A protein surface that mixes aromatic and aliphatic side chains with charged and hydroxyl-bearing ones makes competing demands: a binder has to cover the apolar parts without burying polar groups unpaired. The largely helical site considered here poses that problem. It belongs to a DUF4939 domain-containing protein from Cyprinoidei, and the sequence shown may be a single domain of it.

Target: MARPASFSGEAALCSGFLLQCSLYLEMQPHLFVTDRAKVSFIISLLSGRALQWAEALWTAQSPQIHSLEGFVKHFREVFGQSTTE

Starting nanobody (VHH): QVKLQQSGGGLVQPGGSLRLSCAASESLLGFYIVGWYRQAPGNQRELVATIFSRGRIYYADSVKGRFTISRDNAKNTVYLQMNNLEPGDTAVYYCNLNFVYLSGRAGEYWGQGTQVTVSS

Co-folded model of the target and the binder:
């Protein structure tokens, strides 16, 4: 399965990016055993403002980097269009 | 299966230096986040240093100026150069690699741990 395209913070692309990441992770469960590994993968696809935001979470050891659900929820709050969850 | 082999720890006097190595069993290609963590007895594992996907480097305040993280892609190895070691640096050090290979394998990998002991 092809890797998702990178994401730099454009709100119109947020939902599509997260969907592609979700599909990639779900199709390869043996490679991504923990939520931390899944979050790390998503971060590896980030650039620009999105990467800067994620780096701050990582260095602060935010609880959200240990939960895929929490990370994605916060990601949508920061970069997504309003009203979507 | 990717395996991480750590080396370079040991016993050293305060003010001394050690270089930790973390070698991967397969070629590391593609985009990844690499780092070093440490855990003293009775404490949670703490982040020491990280090289992020775009090359930015982070150091914990307690080691900044004394430790240097680096990587050698040709040897599939990540290093931690530790200078001016203090008794508070005593811990088991773990490397952590988060990456995608050209083979399509991806994930988070931890080394087995390397004891570093700083005592007079």
């Amino acid at each position: 399965m092809a890797r998702p395209a990178s994401f730099s913070g454009e709100a119109a692309l947020c939902s599509g990016f997260l969907l592609q990441c979700s599909l990639y992770l779900e199709m390869q469960p043996h490679l991504f055993v923990t939520d931390r590994a899944k979050v790390s993968f998503i971060i590896s696809l980030l650039s620009g403002r999105a990467l800067q935001w994620a780096e701050a979470l990582w260095t602060a050891q935010s609880p959200q980097i240990h939960s895929l659900e929490g990370f994605v929820k916060h990601f949508r709050e920061v970069f997504g269009q309003s009203t979507t969850e | 299966q990717v395996k991480l082999q750590q080396s370079g720890g040991g016993l050293v006097q305060p003010g001394g230096s050690l270089r930790l190595s973390c070698a991967a069993s397969e070629s590391l290609l593609g985009f990844y986040i690499v780092g070093w963590y440490r855990q003293a007895p009775g404490n949670q594992r703490e982040l020491v240093a990280t090289i992020f996907s775009r090359g930015r480097i982070y150091y914990a305040d307690s080691v900044k100026g004394r430790f240097t993280i680096s990587r050698d892609n040709a040897k599939n190895t990540v290093y931690l150069q530790m200078n001016n070691l203090e008794p508070g640096d005593t811990a088991v050090y773990y490397c952590n690699l988060n990456f995608v290979y050209l083979s399509g394998r991806a994930g988070e990998y931890w080394g087995q741990g390397t004891q570093v002991t700083v005592s007079s």

All structures and outcomes below are computed predictions, and none has been checked by experiment. Numbering runs sequentially along each chain and follows no antibody scheme. Mutations are always in the nanobody, and each mutant is built on and compared with the reference, meaning the best design so far. The starting design is the first reference and has no reliably predicted position on the target.

## Mutant 1: I33V

I33V, in CDR1, is predicted to be deleterious. Valine keeps the β-branching of isoleucine but is one carbon smaller. Neither design docks convincingly, so no contact explains the loss, and I33 stays.

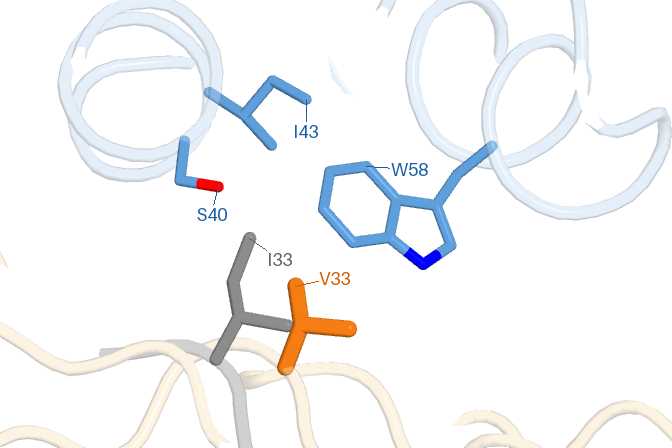
I33V, with the old side chain in gray, the new one in orange and target residues S40, I43 and W58 in blue. These views use one predicted model apiece and draw its polar contacts as dashes; some don't hold up in repeat predictions, and the text doesn't count them.

## Mutant 2: Y58F/G104A/G107L/E108L

Y58F/G104A/G107L/E108L underperforms in silico and is dropped. CDR2 loses a hydroxyl, while CDR3 trades two glycines and an acid for apolar residues. The loop probably becomes stiffer and greasier, but the docking stays uncertain and no single mutation can be blamed.

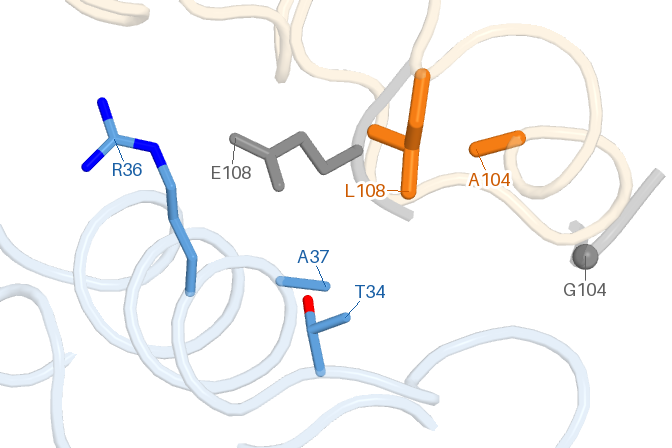
E108L and G104A, with target residues T34, R36 and A37.

## Mutant 3: F31N

The prediction for F31N is neutral. A small polar amide replaces an aromatic ring in CDR1, with no dependable binding mode before or after. The reference keeps F31.

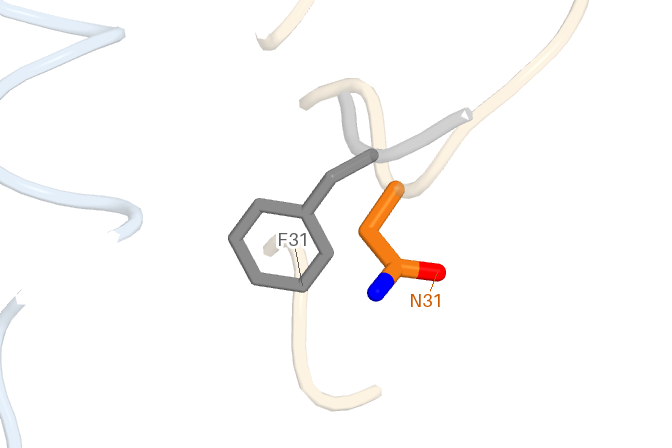
F31N, with the earlier binder superposed on the mutant's pose and no target residue near enough to show.

## Mutant 4: E108W

With E108W, the nanobody underperforms in silico. A bulky indole takes the place of a CDR3 carboxylate. Without a trustworthy complex, the lost charge cannot be separated from the added bulk. E108 is retained.

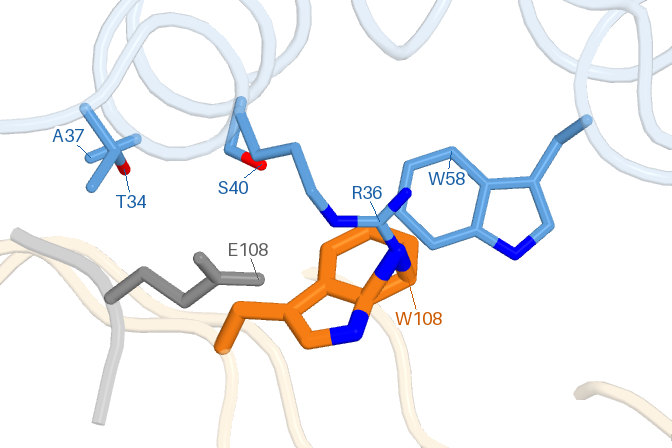
E108W, with target residues T34, R36, A37, S40 and W58.

## Mutant 5: F31K/Y58F/R105K/A106L

The combination F31K/Y58F/R105K/A106L is predicted to be deleterious. It adds a positive charge to CDR1, removes a CDR2 hydroxyl, and in CDR3 swaps one base for another and enlarges an alanine. The interface remains unresolved, and none of these changes is kept.

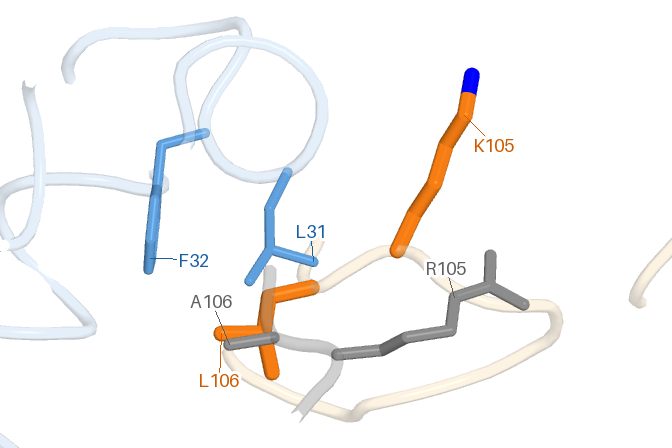
A106L and R105K, with target residues L31 and F32.

## Mutant 6: F31G/T50G/R54T/Y58F

In silico, F31G/T50G/R54T/Y58F underperforms the reference and is set aside. Every mutation trims a side chain in CDR1 or CDR2, and the new glycines may loosen the backbone. There are no reliable contacts against which to check that reading.

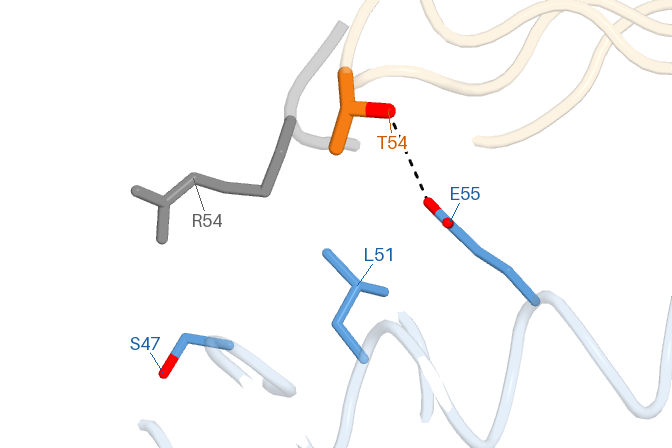
R54T, with target residues S47, L51 and E55.

## Mutant 7: F31W/F52Q/R56S/Y58L

A deleterious effect is predicted for F31W/F52Q/R56S/Y58L. CDR1 gains a larger ring, while CDR2 gives up two aromatics and a positive charge. The nanobody finds no settled position, so the cause is open and the reference stands.

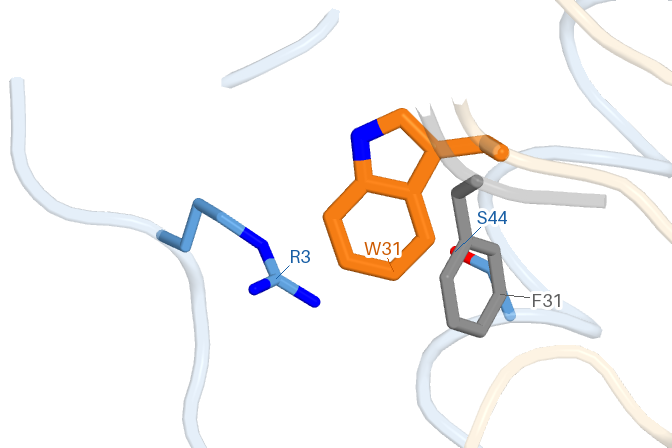
F31W, with target residues R3 and S44 and the earlier binder superposed on the mutant's pose.

## Mutant 8: I33P

I33P underperforms in silico and is discarded. Proline removes a backbone NH and restricts the chain in CDR1. Since valine also does worse here, the position may need the full bulk of isoleucine, though no dependable structure of either mutant supports this.

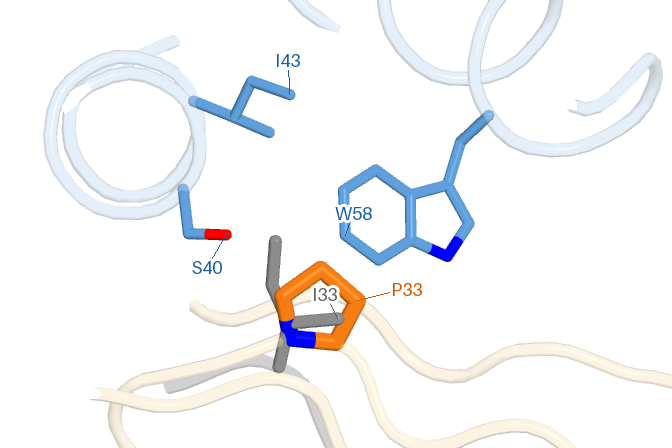
I33P, with target residues S40, I43 and W58.

## Mutant 9: L28I/R105A/G107V/E108D

Taken together, L28I/R105A/G107V/E108D is predicted to be deleterious. Alongside a conservative CDR1 swap, CDR3 loses an arginine, exchanges a glycine for a branched residue and has its acid shortened. The placement is too uncertain to say which matters, and the set is dropped.

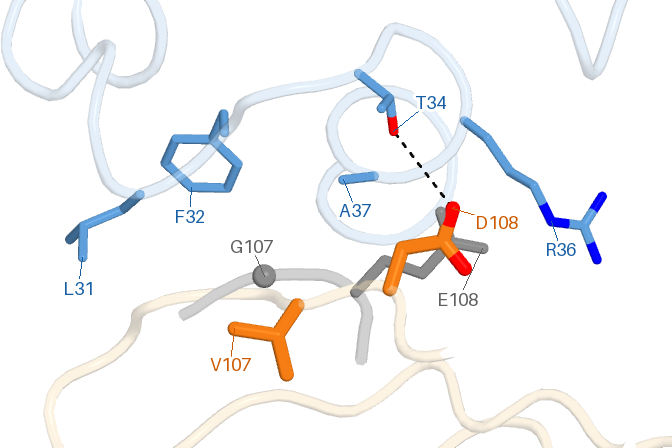
E108D and G107V, with target residues L31, F32, T34, R36 and A37.

## Mutant 10: G104V

G104V underperforms the reference in silico. Glycine allows backbone angles that valine disfavors, so CDR3 may need that freedom here. This inference rests on chemistry alone, as neither design has a well-defined complex. G104 stays.

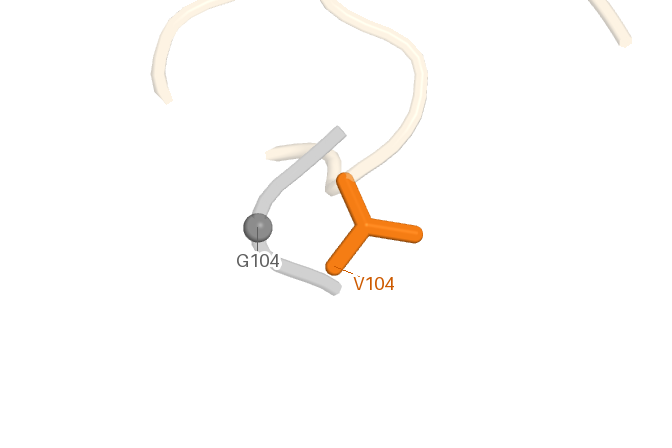
G104V, with no target residue near enough to show.

## Mutant 11: S53Y

For S53Y, the predicted effect is deleterious. A large phenol replaces a small hydroxyl side chain in CDR2, and no credible interface emerges to explain the result. The starting design remains the reference.

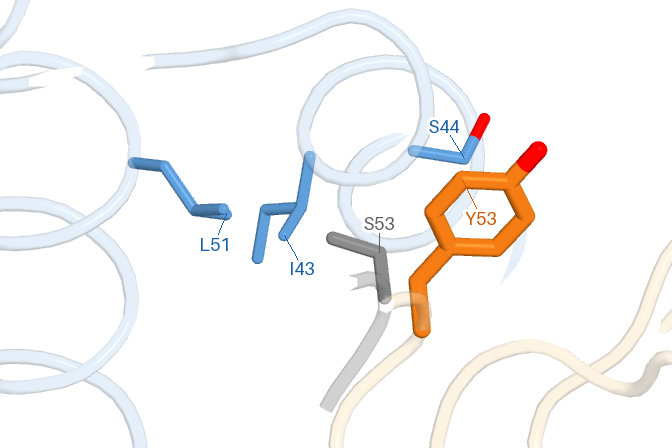
S53Y, with target residues I43, S44 and L51.

## Mutant 12: L102R

L102R is predicted to be beneficial and becomes the reference. The nanobody now takes up a defined position on the target, yet its new CDR3 arginine makes no persistent contact there, so direct interactions do not explain the gain. Replacing an apolar side chain with a long, charged one may instead favor a different arrangement of the loop.

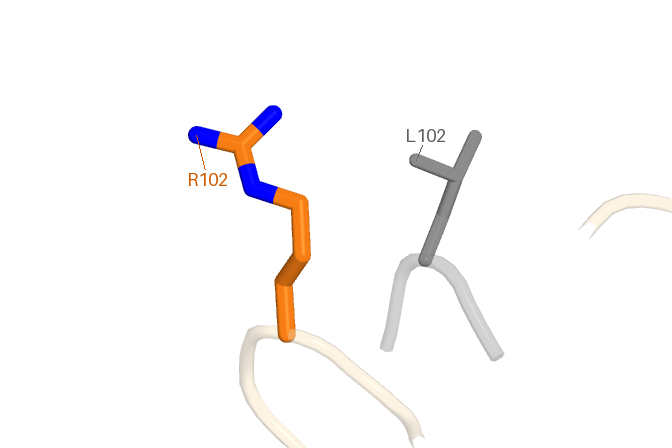
L102R, with the earlier binder superposed on the mutant's pose and no target residue within drawing range.

## Mutant 13: R102K

R102K performs on a par with the reference in silico. Like arginine, lysine has no lasting contact with the target. This suggests that the advantage over leucine comes from positive charge or polarity in general, with no special need for a guanidinium group. R102 is carried forward.

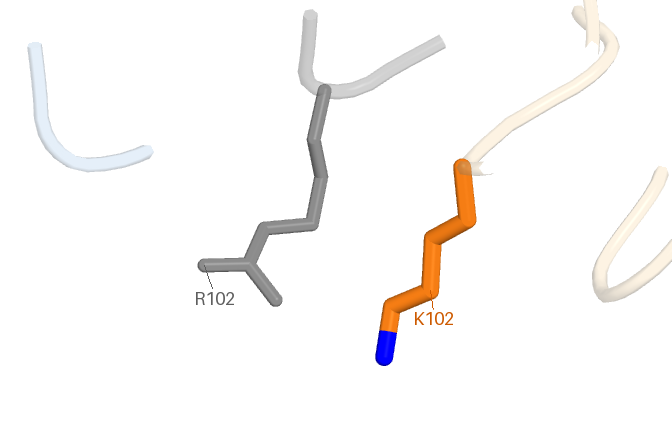
R102K, with the earlier binder overlaid on the mutant's pose and no target residue close enough to draw.

## Mutant 14: R105W

The CDR3 mutation R105W is predicted to be deleterious. In the reference, the nanobody's R105 rests against target L31, whereas with tryptophan the complex is no longer reliably placed. An indole is chemically a reasonable partner for leucine, so the difficulty may lie in fitting a rigid ring, or losing a charge, in this particular background. The reference is unchanged.

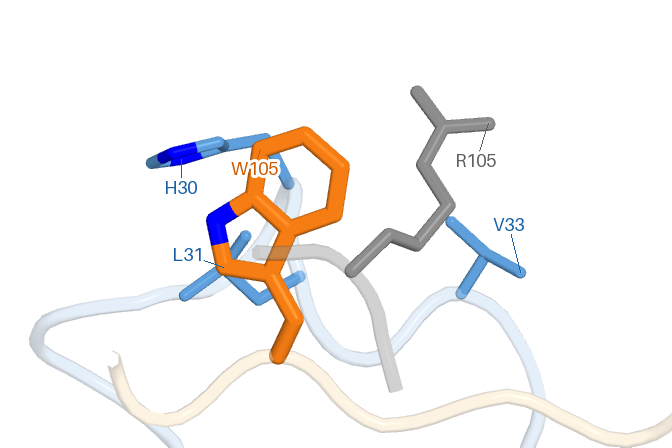
R105W, with target residues H30, L31 and V33 and the mutant superposed on the earlier design's pose.

## Mutant 15: N98G

N98G underperforms in silico and is not kept. The nanobody's N98, in CDR3, lies against target W58, and the defined binding mode disappears with glycine. The position plausibly needs a side chain to fill the space beside that ring, although extra backbone flexibility could also contribute.

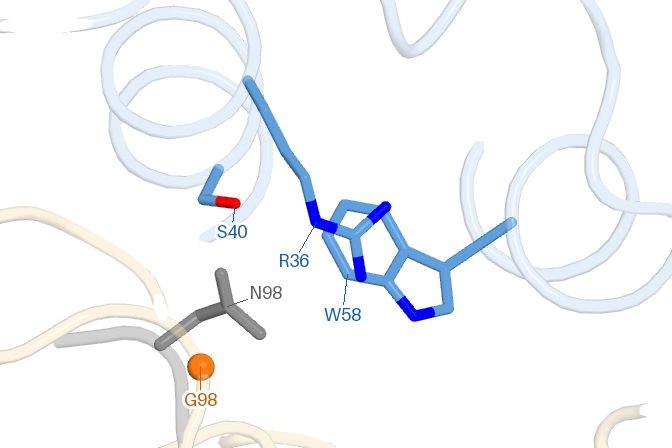
N98G, with target residues R36, S40 and W58.

## Mutant 16: F52Y

F52Y is predicted to be strongly deleterious. In the reference, this CDR2 phenylalanine nestles against target E55, W58 and T59, while the tyrosine mutant has no convincing placement. The only addition is a hydroxyl, which suggests that the ring tip has no spare room or no partner for a polar group. F52 is retained.

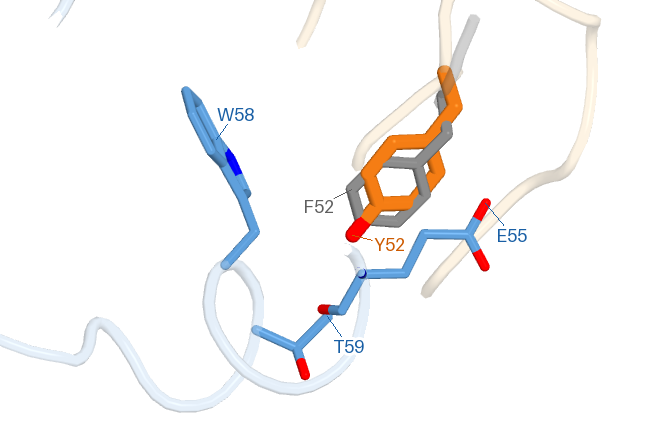
F52Y, with target residues E55, W58 and T59 and the mutant overlaid on the earlier design's pose.

## Mutant 17: V34L/R56Y/N98L/R105W

V34L/R56Y/N98L/R105W outperforms the reference in silico by a wide margin and replaces it. In CDR3, L98 keeps the contact with target W58 and also reaches target R36. Leucine plausibly suits both the indole and the aliphatic stem of arginine, consistent with the poor result for glycine. In CDR2, Y56 still lies against target E55 but gives up the salt bridge that R56 makes with it. In CDR1, neither V34 nor L34 touches the target consistently, so any effect there is probably indirect.

The nanobody's W105 meets target L31, as R105 does. Because R105W alone is predicted to be deleterious, the other mutations either accommodate it or outweigh its cost.

The nanobody also shifts on the target. Its F31 gains contact with target I43 and S44, and its V100 with target S40. Meanwhile, its Y32 leaves target S44 and its F52 leaves target T59. The gain belongs to the set and cannot be assigned to any one mutation.

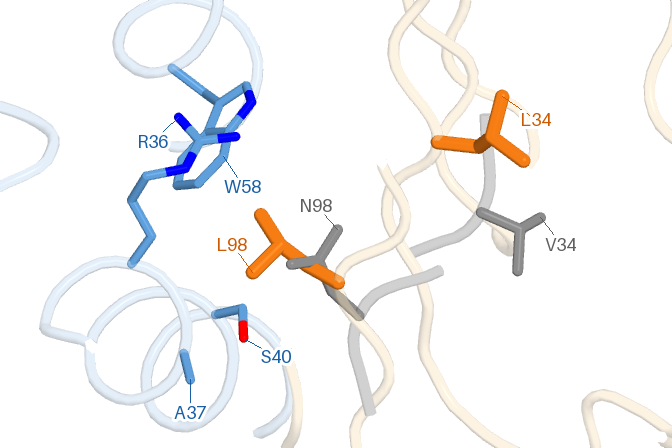
N98L and V34L, with target residues R36, A37, S40 and W58.

## What the predictions favor

The best design overall is mutant 17, which carries V34L/R56Y/N98L/L102R/R105W relative to the start. It far outperforms the starting design in silico, and its interface is predicted with moderate confidence.

Final nanobody: QVKLQQSGGGLVQPGGSLRLSCAASESLLGFYILGWYRQAPGNQRELVATIFSRGYIYYADSVKGRFTISRDNAKNTVYLQMNNLEPGDTAVYYCNLLFVYRSGWAGEYWGQGTQVTVSS

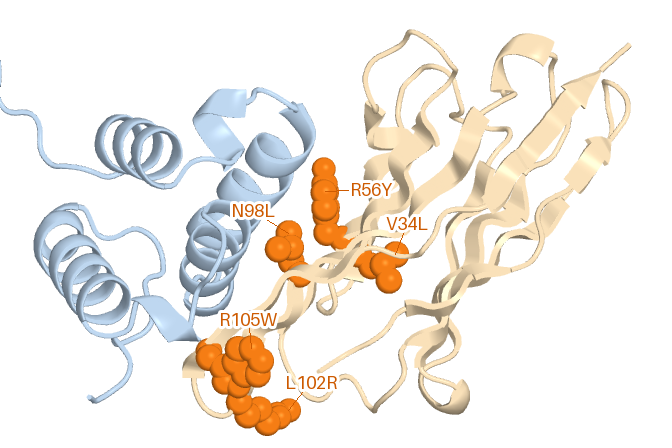
The whole final complex, with the target in pale blue, the nanobody in pale orange and side chains that differ from the start as orange spheres.

The predictions favor a close-fitting apolar cluster around target W58, formed by isoleucine at nanobody position 33, phenylalanine at 52 and leucine at 98. Other nanobody side chains extend the covered surface: F31 on target I43 and S44, V100 on target S40, F41 and S44, Y56 on target E55, and Y58 on target T59. Framework L47 lies against target Q61 and hydrogen-bonds to it through the backbone.

Target R36 is given polar partners. It forms a salt bridge with the nanobody's E108 and hydrogen bonds with its Y37 and N96, and E108 also hydrogen-bonds to target T34. Elsewhere, the nanobody's R54 bonds to the backbone of target S44 and L46 while resting on target L51. Every mutant that alters E108 or R54 underperforms, though all lack a reliable complex and only E108W is a single change.

CDR3 also uses its main chain, with hydrogen bonds from R102 to target R3, G104 to target Y24, and A106 to the backbone of target L31. The nanobody's W105 covers that same leucine, and its small A106 fits against target F32 and A37. At nanobody position 102, a basic residue is favored over leucine.

In the nanobody, the predictions argue most strongly against adding a hydroxyl to F52. They also disfavor valine or proline at 33, glycine at 98, tyrosine at 53, valine at 104 and tryptophan at 108. Tryptophan at 105 is disfavored alone and is supported only in the company of V34L/R56Y/N98L.